Engineer: The target is a putative pterin-4-alpha-carbinolamine dehydratase from Pseudomonadota: MTQRYLRMELSIARAALPGWQAHPTRQALQKRYRFDHFNAAFGFMSRVAMFAEKIDHHPEWSNVYNRVDVVLTTHDAGGVTELDVRMAQFMDEAAAQAGAASLAIPA

The starting binder is a nanobody of 116 residues: QLQLVESGGGLVQAGGSMRLSCAASGSISNYEMGWHRQAPGKQRELVAAILDDIAMYDDSVKGRFTISRDNTKNTVYLQMNSLKVEDTAVYYCARRGKFETDWDYWGQGTQVTVSS

Here is the predicted structure of the unmutated complex.
Amino acid sequence: MTQRYLRMELSIARAALPGWQAHPTRQALQKRYRFDHFNAAFGFMSRVAMFAEKIDHHPEWSNVYNRVDVVLTTHDAGGVTELDVRMAQFMDEAAAQAGAASLAIPA
Amino acid sequence: QLQLVESGGGLVQAGGSMRLSCAASGSISNYEMGWHRQAPGKQRELVAAILDDIAMYDDSVKGRFTISRDNTKNTVYLQMNSLKVEDTAVYYCARRGKFETDWDYWGQGTQVTVSS
Repeated sequence: MTQRYLRMELSIARAALPGWQAHPTRQALQKRYRFDHFNAAFGFMSRVAMFAEKIDHHPEWSNVYNRVDVVLTTHDAGGVTELDVRMAQFMDEAAAQAGAASLAIPA
Repeated sequence: QLQLVESGGGLVQAGGSMRLSCAASGSISNYEMGWHRQAPGKQRELVAAILDDIAMYDDSVKGRFTISRDNTKNTVYLQMNSLKVEDTAVYYCARRGKFETDWDYWGQGTQVTVSS
């Protein structure tokens, strides 16, 4: 299946996405969230998973207890697209509703 | 009921430029605005979109087309430069919520014809 992608300048995308950082070695965005406990982290991930299926675009992510680490990129496009930006915005809103704090990602 | 009205289409020679406008009857500030086109015999395709002032483009128009908006006029623009015959299409302005996949309002379209 061939899918057309809208693209943007990464610097413009990052300016619109507070707390998201450029991945150090990939054409990708990354962010780390921390929640009060596992139930909040899993609830956040469950909401995001439903949105990911709705837009047919899924994050690279992992969860350890109350922490969720996220990498967003569009593999078929070789970089960040509209889908990644839209996912990042949804995640930020869902995390805020779940009471998450953004954690700094070590340099 | 939101209305979207496109203008600025017409006939232009290849290599030329044209600017389309899309006037909205209400606020667009919390919405994604997009320009779609439908060439004869082809499916409608999204070619440019703007969300929170992030302009985004299909590869086929990147570097040639520029989407912008004027918040004081509730108007979205598409500046089209270096036009090619394959850009010939009806161009539609559309709006959707930033977390929706479906476009909820559409303009009636404006014809762009690029002659060689």

What does the site look like?

Analyst: The target offers a loop stretch around R4, L6, R7 and M8, met by the binder's framework and CDR2. Its helices present F51, K54, E82, R86, Q89, F90 and E93 to the binder's CDR loops. Numbering is sequential along each chain and follows no antibody scheme. All structures and binding outcomes here are computed, not measured.

Engineer: Would M56K, in CDR2, be a step backward for this binder?

Analyst: Yes, predicted binding worsens greatly. Methionine lies against the target's L6, R7, M8 and E82, whereas the lysine variant has no reliable placement. Burying a charge in this partly hydrophobic patch probably costs more than E82 could repay.

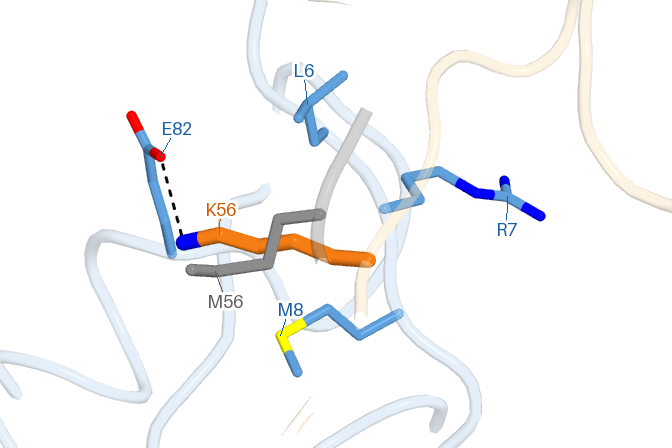
M56K beside target L6, R7, M8 and E82, with the old side chain gray, the new one orange and target residues blue. The close-ups each come from a single predicted structure, whose polar contacts are dashed; the description keeps to bonds found in a majority of the models.

Engineer: Where does the CDR3 variant F99W stand relative to the running best?

Analyst: About level in predicted binding, so it is not kept. Tryptophan rests against the same target residues as phenylalanine: F51, Q89, F90 and E93. This patch apparently has room for a larger, mostly nonpolar ring system.

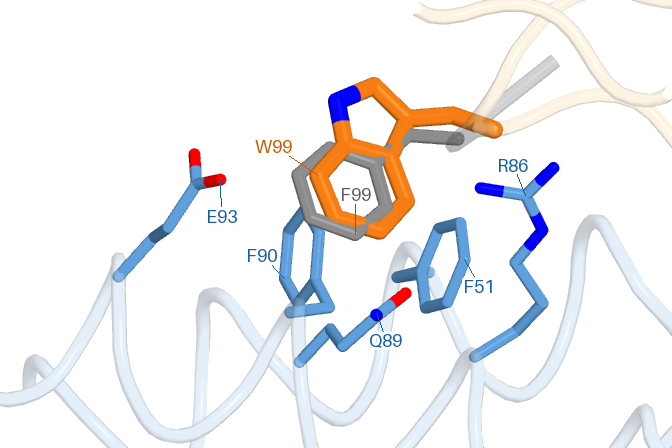
F99W among target F51, R86, Q89, F90 and E93.

Engineer: Comment on whether L51K, in CDR2, favours or disfavours binding.

Analyst: It is predicted to disfavour binding. Leucine only grazes the target's Q89, and with lysine the binding arrangement becomes uncertain. So light a contact explains little, though a positive charge may be unwelcome near the target's R86.

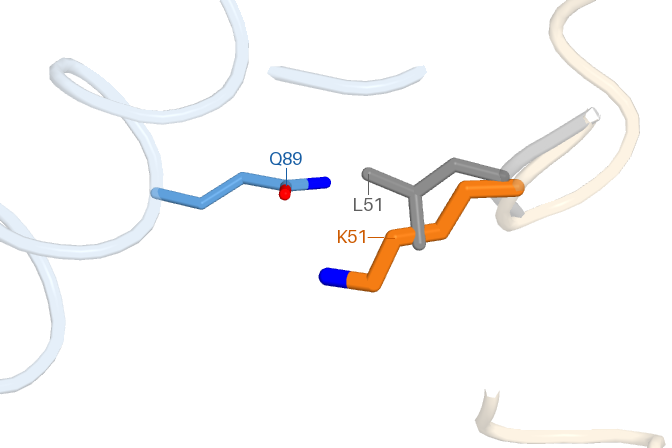
L51K laid onto the earlier design's pose, beside target Q89.

Engineer: Does E32D, in CDR1, make the association less stable?

Analyst: No, the modelled association becomes far more stable, and this variant is now the running best. Glutamate forms a salt bridge with the target's R86 but sits close to its negatively charged E82. Aspartate, one methylene shorter, keeps the bridge without that close approach, which probably relieves repulsion.

The binder's L51, M56 and K62 also gain contacts with the target's R86, V85 and E9, respectively, although binder K98 loses its salt bridge to target E93.

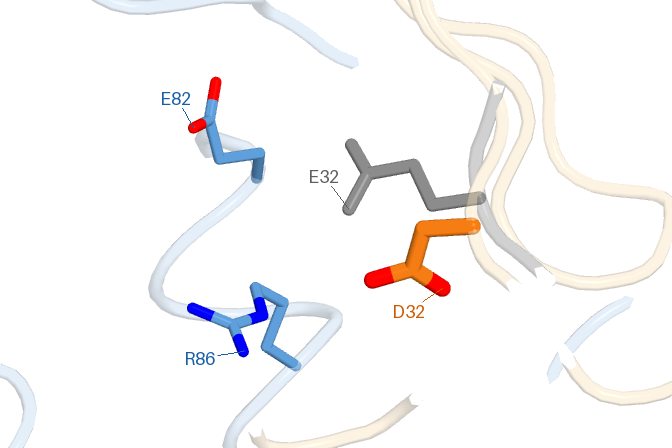
E32D beside target E82 and R86.

Engineer: With D32 carried forward, does Y57M in CDR2 help or hurt?

Analyst: Neither, by the predictions, so tyrosine stays. Both residues make a backbone-to-backbone hydrogen bond with the target's R7. That bond does not involve the side chain, which may explain the tolerance.

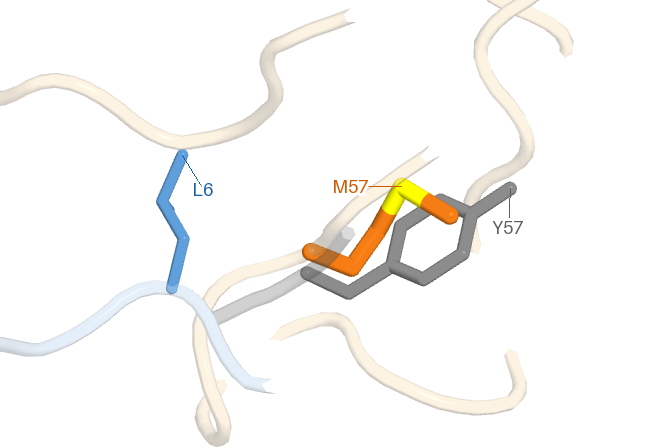
Y57M beside target L6.

Engineer: Is the F99P variant a stronger or weaker binder than the running best?

Analyst: Far weaker, as predicted. In the running best, F99 covers its patch around the target's F51 and F90, and its backbone hydrogen-bonds to the target's K54. With proline, no dependable complex emerges. Proline removes the aromatic ring and restricts the backbone, and either could disrupt CDR3's fit.

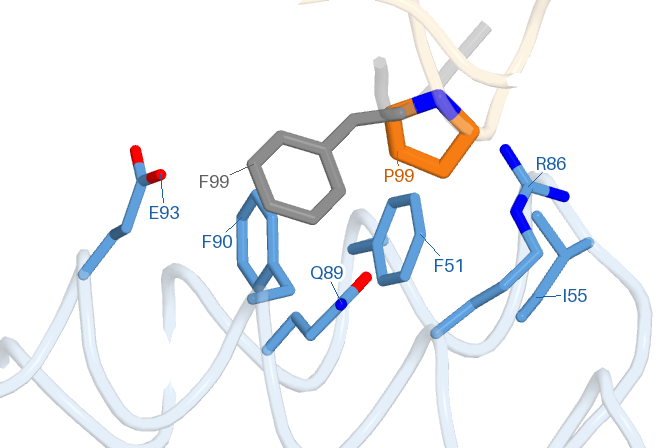
F99P laid onto the earlier design's pose, among target F51, I55, R86, Q89, F90 and E93.

Engineer: Would F99Y be a step backward?

Analyst: Yes, a large one in predicted binding. Tyrosine keeps the ring's neighbours and hydrogen-bonds to the target's E93, but the backbone bond to target K54 disappears. Although CDR3 gains salt bridges, the binder's I54 loses contact with target L17 and V85, and its M56 with target R7. Accommodating the hydroxyl may shift the binder at the expense of CDR2 packing.

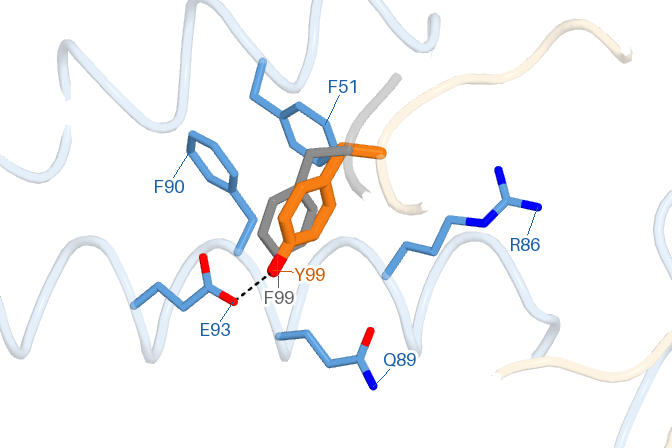
F99Y among target F51, R86, Q89, F90 and E93.

Engineer: Where does A49L, in CDR2, stand against the running best?

Analyst: Behind it in computed binding. Alanine just brushes the target's L6, while leucine reaches its E82. However, the binder's E45 loses its salt bridge to target R4, and its M56 and Y57 lose their contacts with target R7. The added bulk may push the target's loop away.

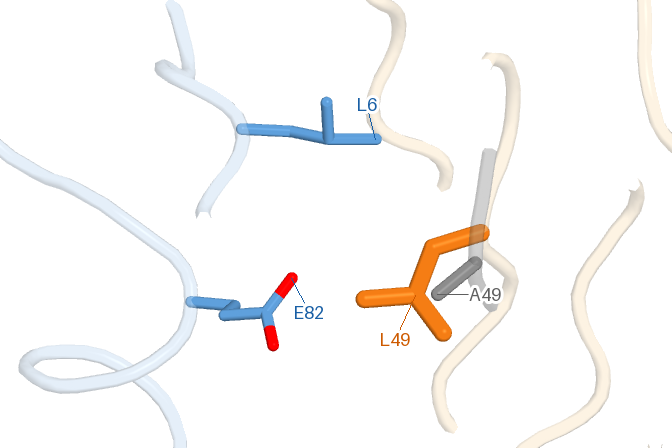
A49L beside target L6 and E82.

Engineer: Does E100Y, in CDR3, favour or disfavour binding?

Analyst: It strongly disfavours predicted binding. Glutamate makes a salt bridge with the target's K54 and a backbone hydrogen bond to its R86. Tyrosine merely leans against that lysine, and some binder contacts with the target's R4, R7 and V85 also go. Ring packing and new contacts elsewhere seem a poor exchange for the charge pair.

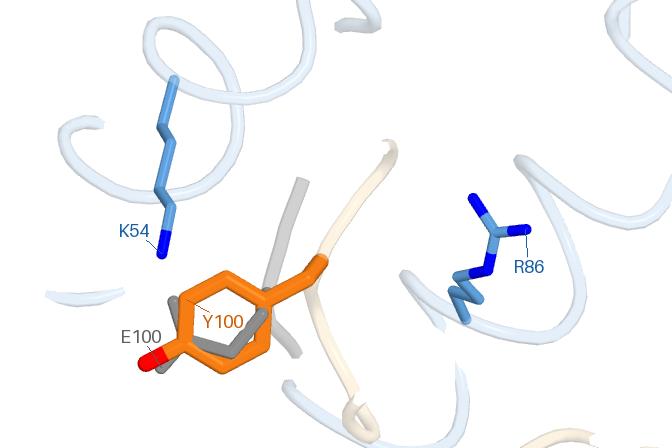
E100Y beside target K54 and R86.

Engineer: Does F99R make the association less stable?

Analyst: Yes, it is expected to be much less stable. The variant cannot be placed on the target with any certainty. Arginine is large, but its flexible, charged side chain is probably a poor replacement for a phenyl ring against the target's F51 and F90, even with E93 nearby.

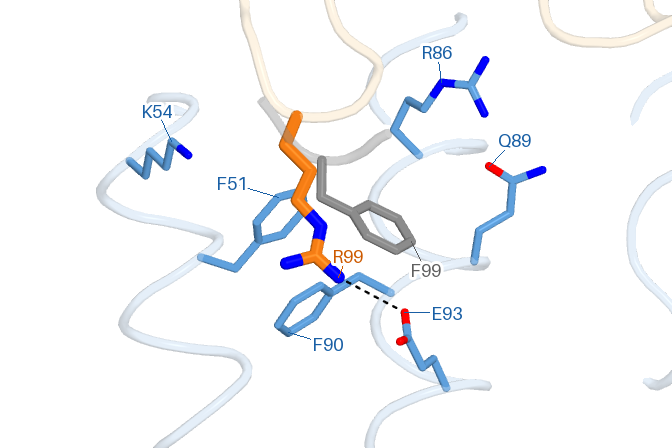
F99R among target F51, K54, R86, Q89, F90 and E93.

Engineer: Does R96L, in CDR3, help or hurt?

Analyst: It hurts predicted binding badly. The binder's R96 lies against the target's R86 despite their like charges, yet leucine leaves no convincing binding arrangement. The contacts do not fully explain this. Arginines can stack, and R96 may also balance nearby acids such as the target's E82, its salt-bridge partner in the starting design.

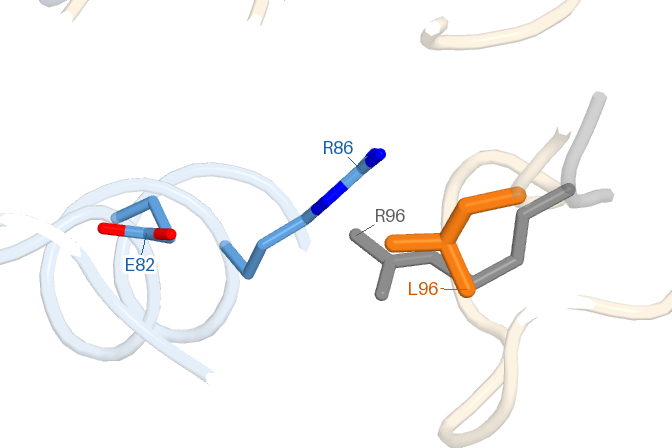
R96L beside target E82 and R86.

Engineer: Is F99A stronger or weaker than the running best?

Analyst: Much weaker in the predictions. Alanine retains the backbone hydrogen bond to the target's K54 but gives up the packing against F51, Q89, F90 and E93. This suggests that the backbone bond cannot make up for the missing ring.

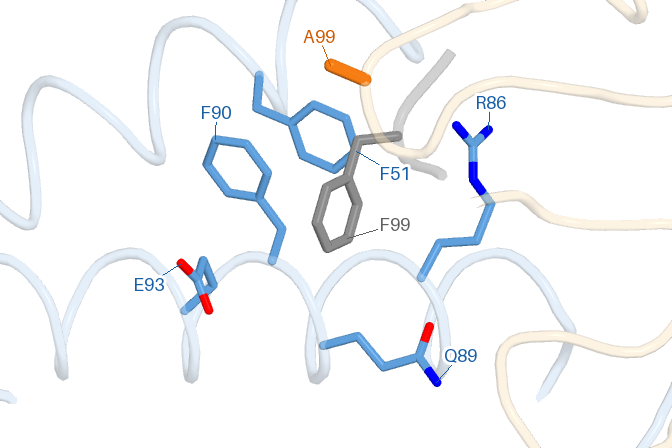
F99A among target F51, R86, Q89, F90 and E93.

Engineer: Would D53V, in CDR2, be a step backward?

Analyst: No, predicted binding more or less stands still, and aspartate stays. Neither residue touches the target consistently. Elsewhere, the binder's R96 and K98 gain salt bridges to target E82 and E93, while its D52 loses a hydrogen bond to target Q89, with no evident net benefit.

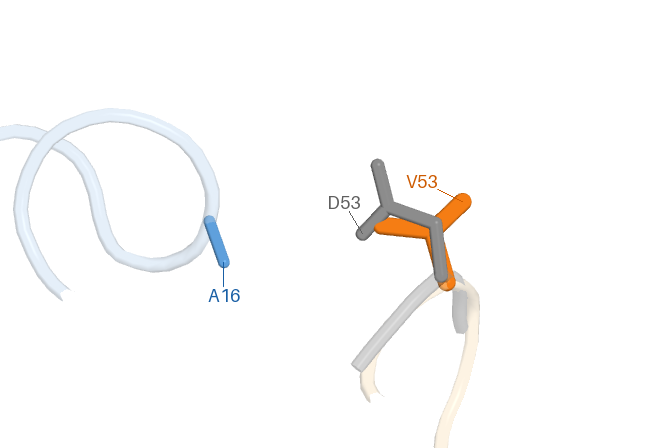
D53V with target A16.

Engineer: Where does the neighbouring substitution D52F stand?

Analyst: Level with the running best in computed binding, so it is not adopted. Aspartate hydrogen-bonds to the target's Q89, which phenylalanine only skims. Meanwhile, the binder's L51 gains a backbone hydrogen bond to Q89 and packing against target E82, possibly compensating for the loss.

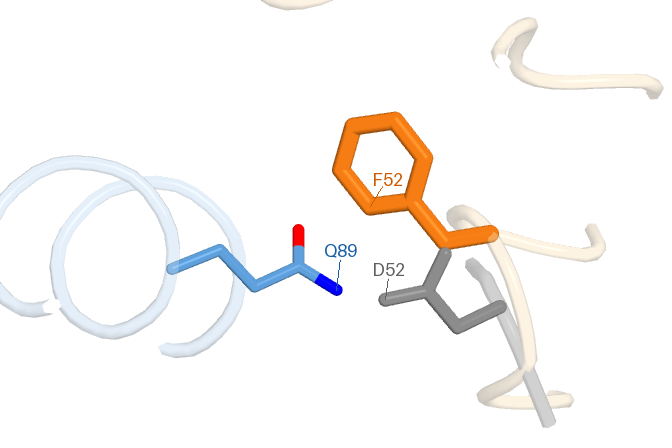
D52F beside target Q89.

Engineer: Comment on whether K98R, in CDR3, favours or disfavours binding.

Analyst: It is predicted to do neither, so lysine remains. Lysine rests on the target's Q89 in the running best, whereas arginine pairs with its E93. The new salt bridge may only just repay the lost packing and the cost of shedding water.

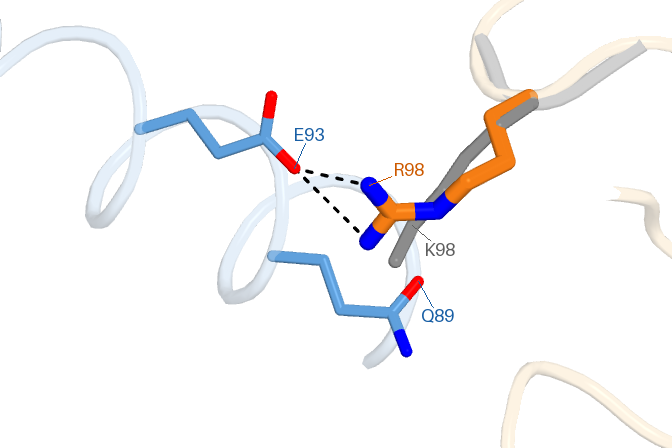
K98R beside target Q89 and E93.

Engineer: Does F99T make the association less stable?

Analyst: Yes, far less stable as modelled, with no trustworthy placement of the binder. Threonine is short, branched and polar, and probably cannot cover the target's F51 and F90 as phenylalanine does.

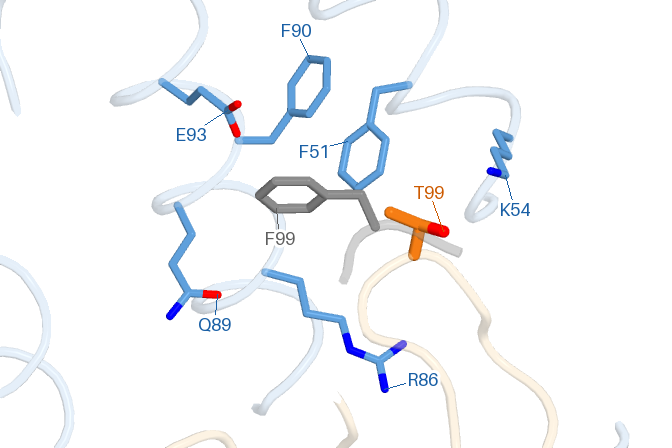
F99T among target F51, K54, R86, Q89, F90 and E93.

Engineer: Does D52S, in CDR2, help or hurt?

Analyst: It helps predicted binding and joins E32D in the running best. Serine gives up aspartate's hydrogen bond and hardly meets the target's Q89. The binder's L51 now bonds to Q89 through its backbone and lies against target E82, while binder K98 regains its salt bridge to target E93.

Phenylalanine brings the same L51 contacts without an improvement, so those alone do not explain the gain. A small polar residue may allow them without the cost of accommodating a ring.

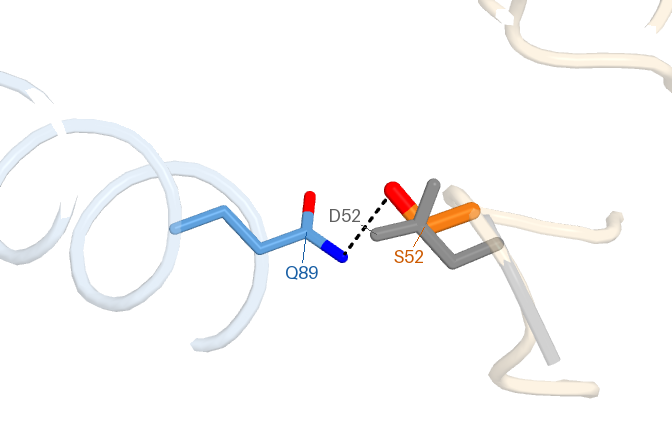
D52S beside target Q89.

Engineer: Is S52Y stronger or weaker than this running best?

Analyst: Weaker, the predictions say. Tyrosine, like serine, makes only glancing contact with the target's Q89, and binder D59 gains packing against target R7. The contacts give no clear cause, though the ring again seems to add bulk without finding a partner.

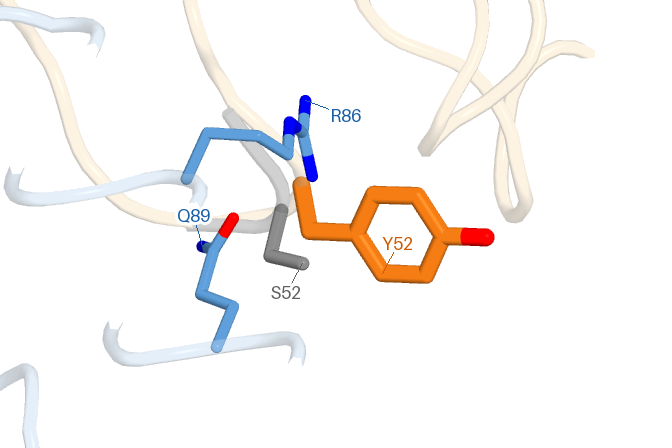
S52Y beside target R86 and Q89.

Engineer: Would D58K, in CDR2, be a step backward?

Analyst: Yes, predicted binding worsens. Aspartate forms a salt bridge with the target's R4, whereas lysine lies against its Q3. The binder's E45 and S60 also lose their salt bridge and hydrogen bond to R4. Reversing the charge probably drives that arginine away from the whole cluster.

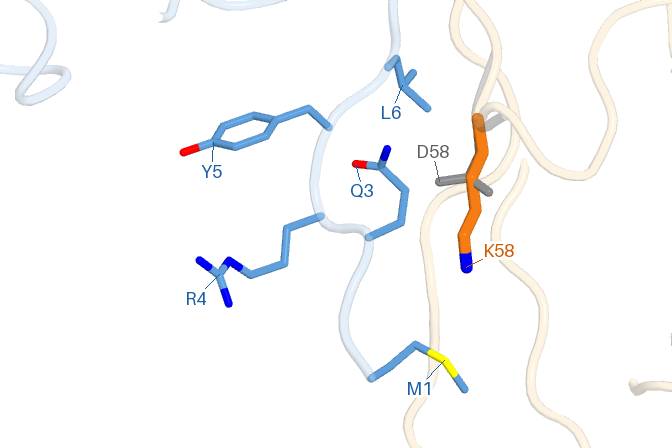
D58K beside target M1, Q3, R4, Y5 and L6.

Engineer: Which design is best overall?

Analyst: The one carrying E32D and D52S. Its predicted binding is far better than the starting design's, though confidence in the modelled interface is moderate. Its sequence is: QLQLVESGGGLVQAGGSMRLSCAASGSISNYDMGWHRQAPGKQRELVAAILSDIAMYDDSVKGRFTISRDNTKNTVYLQMNSLKVEDTAVYYCARRGKFETDWDYWGQGTQVTVSS

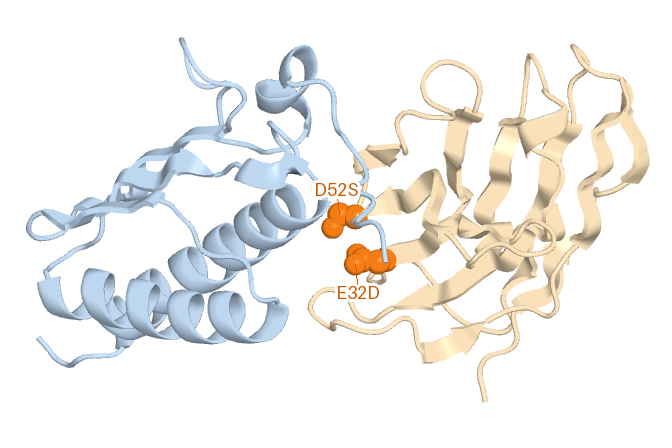
The whole final complex, with the target pale blue, the binder pale orange and the side chains changed by E32D and D52S as orange spheres.

Engineer: What does this target want from a binder?

Analyst: The predictions favour two hydrophobic anchors. One is binder M56 against the target's L6 to M8 stretch, accompanied by binder L46 and I54, whose contributions are untested. The other is phenylalanine or tryptophan at binder position 99, against target F51 and F90. Tyrosine, proline, arginine, alanine and threonine all fare far worse there.

Around these anchors, they favour acids at binder positions 58 and 100, facing target R4 and K54, and arginine at 96. They prefer the short aspartate at 32, which reaches target R86 while avoiding E82, and a small serine at 52. Binder positions 53, 57 and 98 tolerate the substitutions tried. The predictions argue against lysine at binder positions 51, 56 or 58, leucine at 49 or 96, and tyrosine at 52 or 100.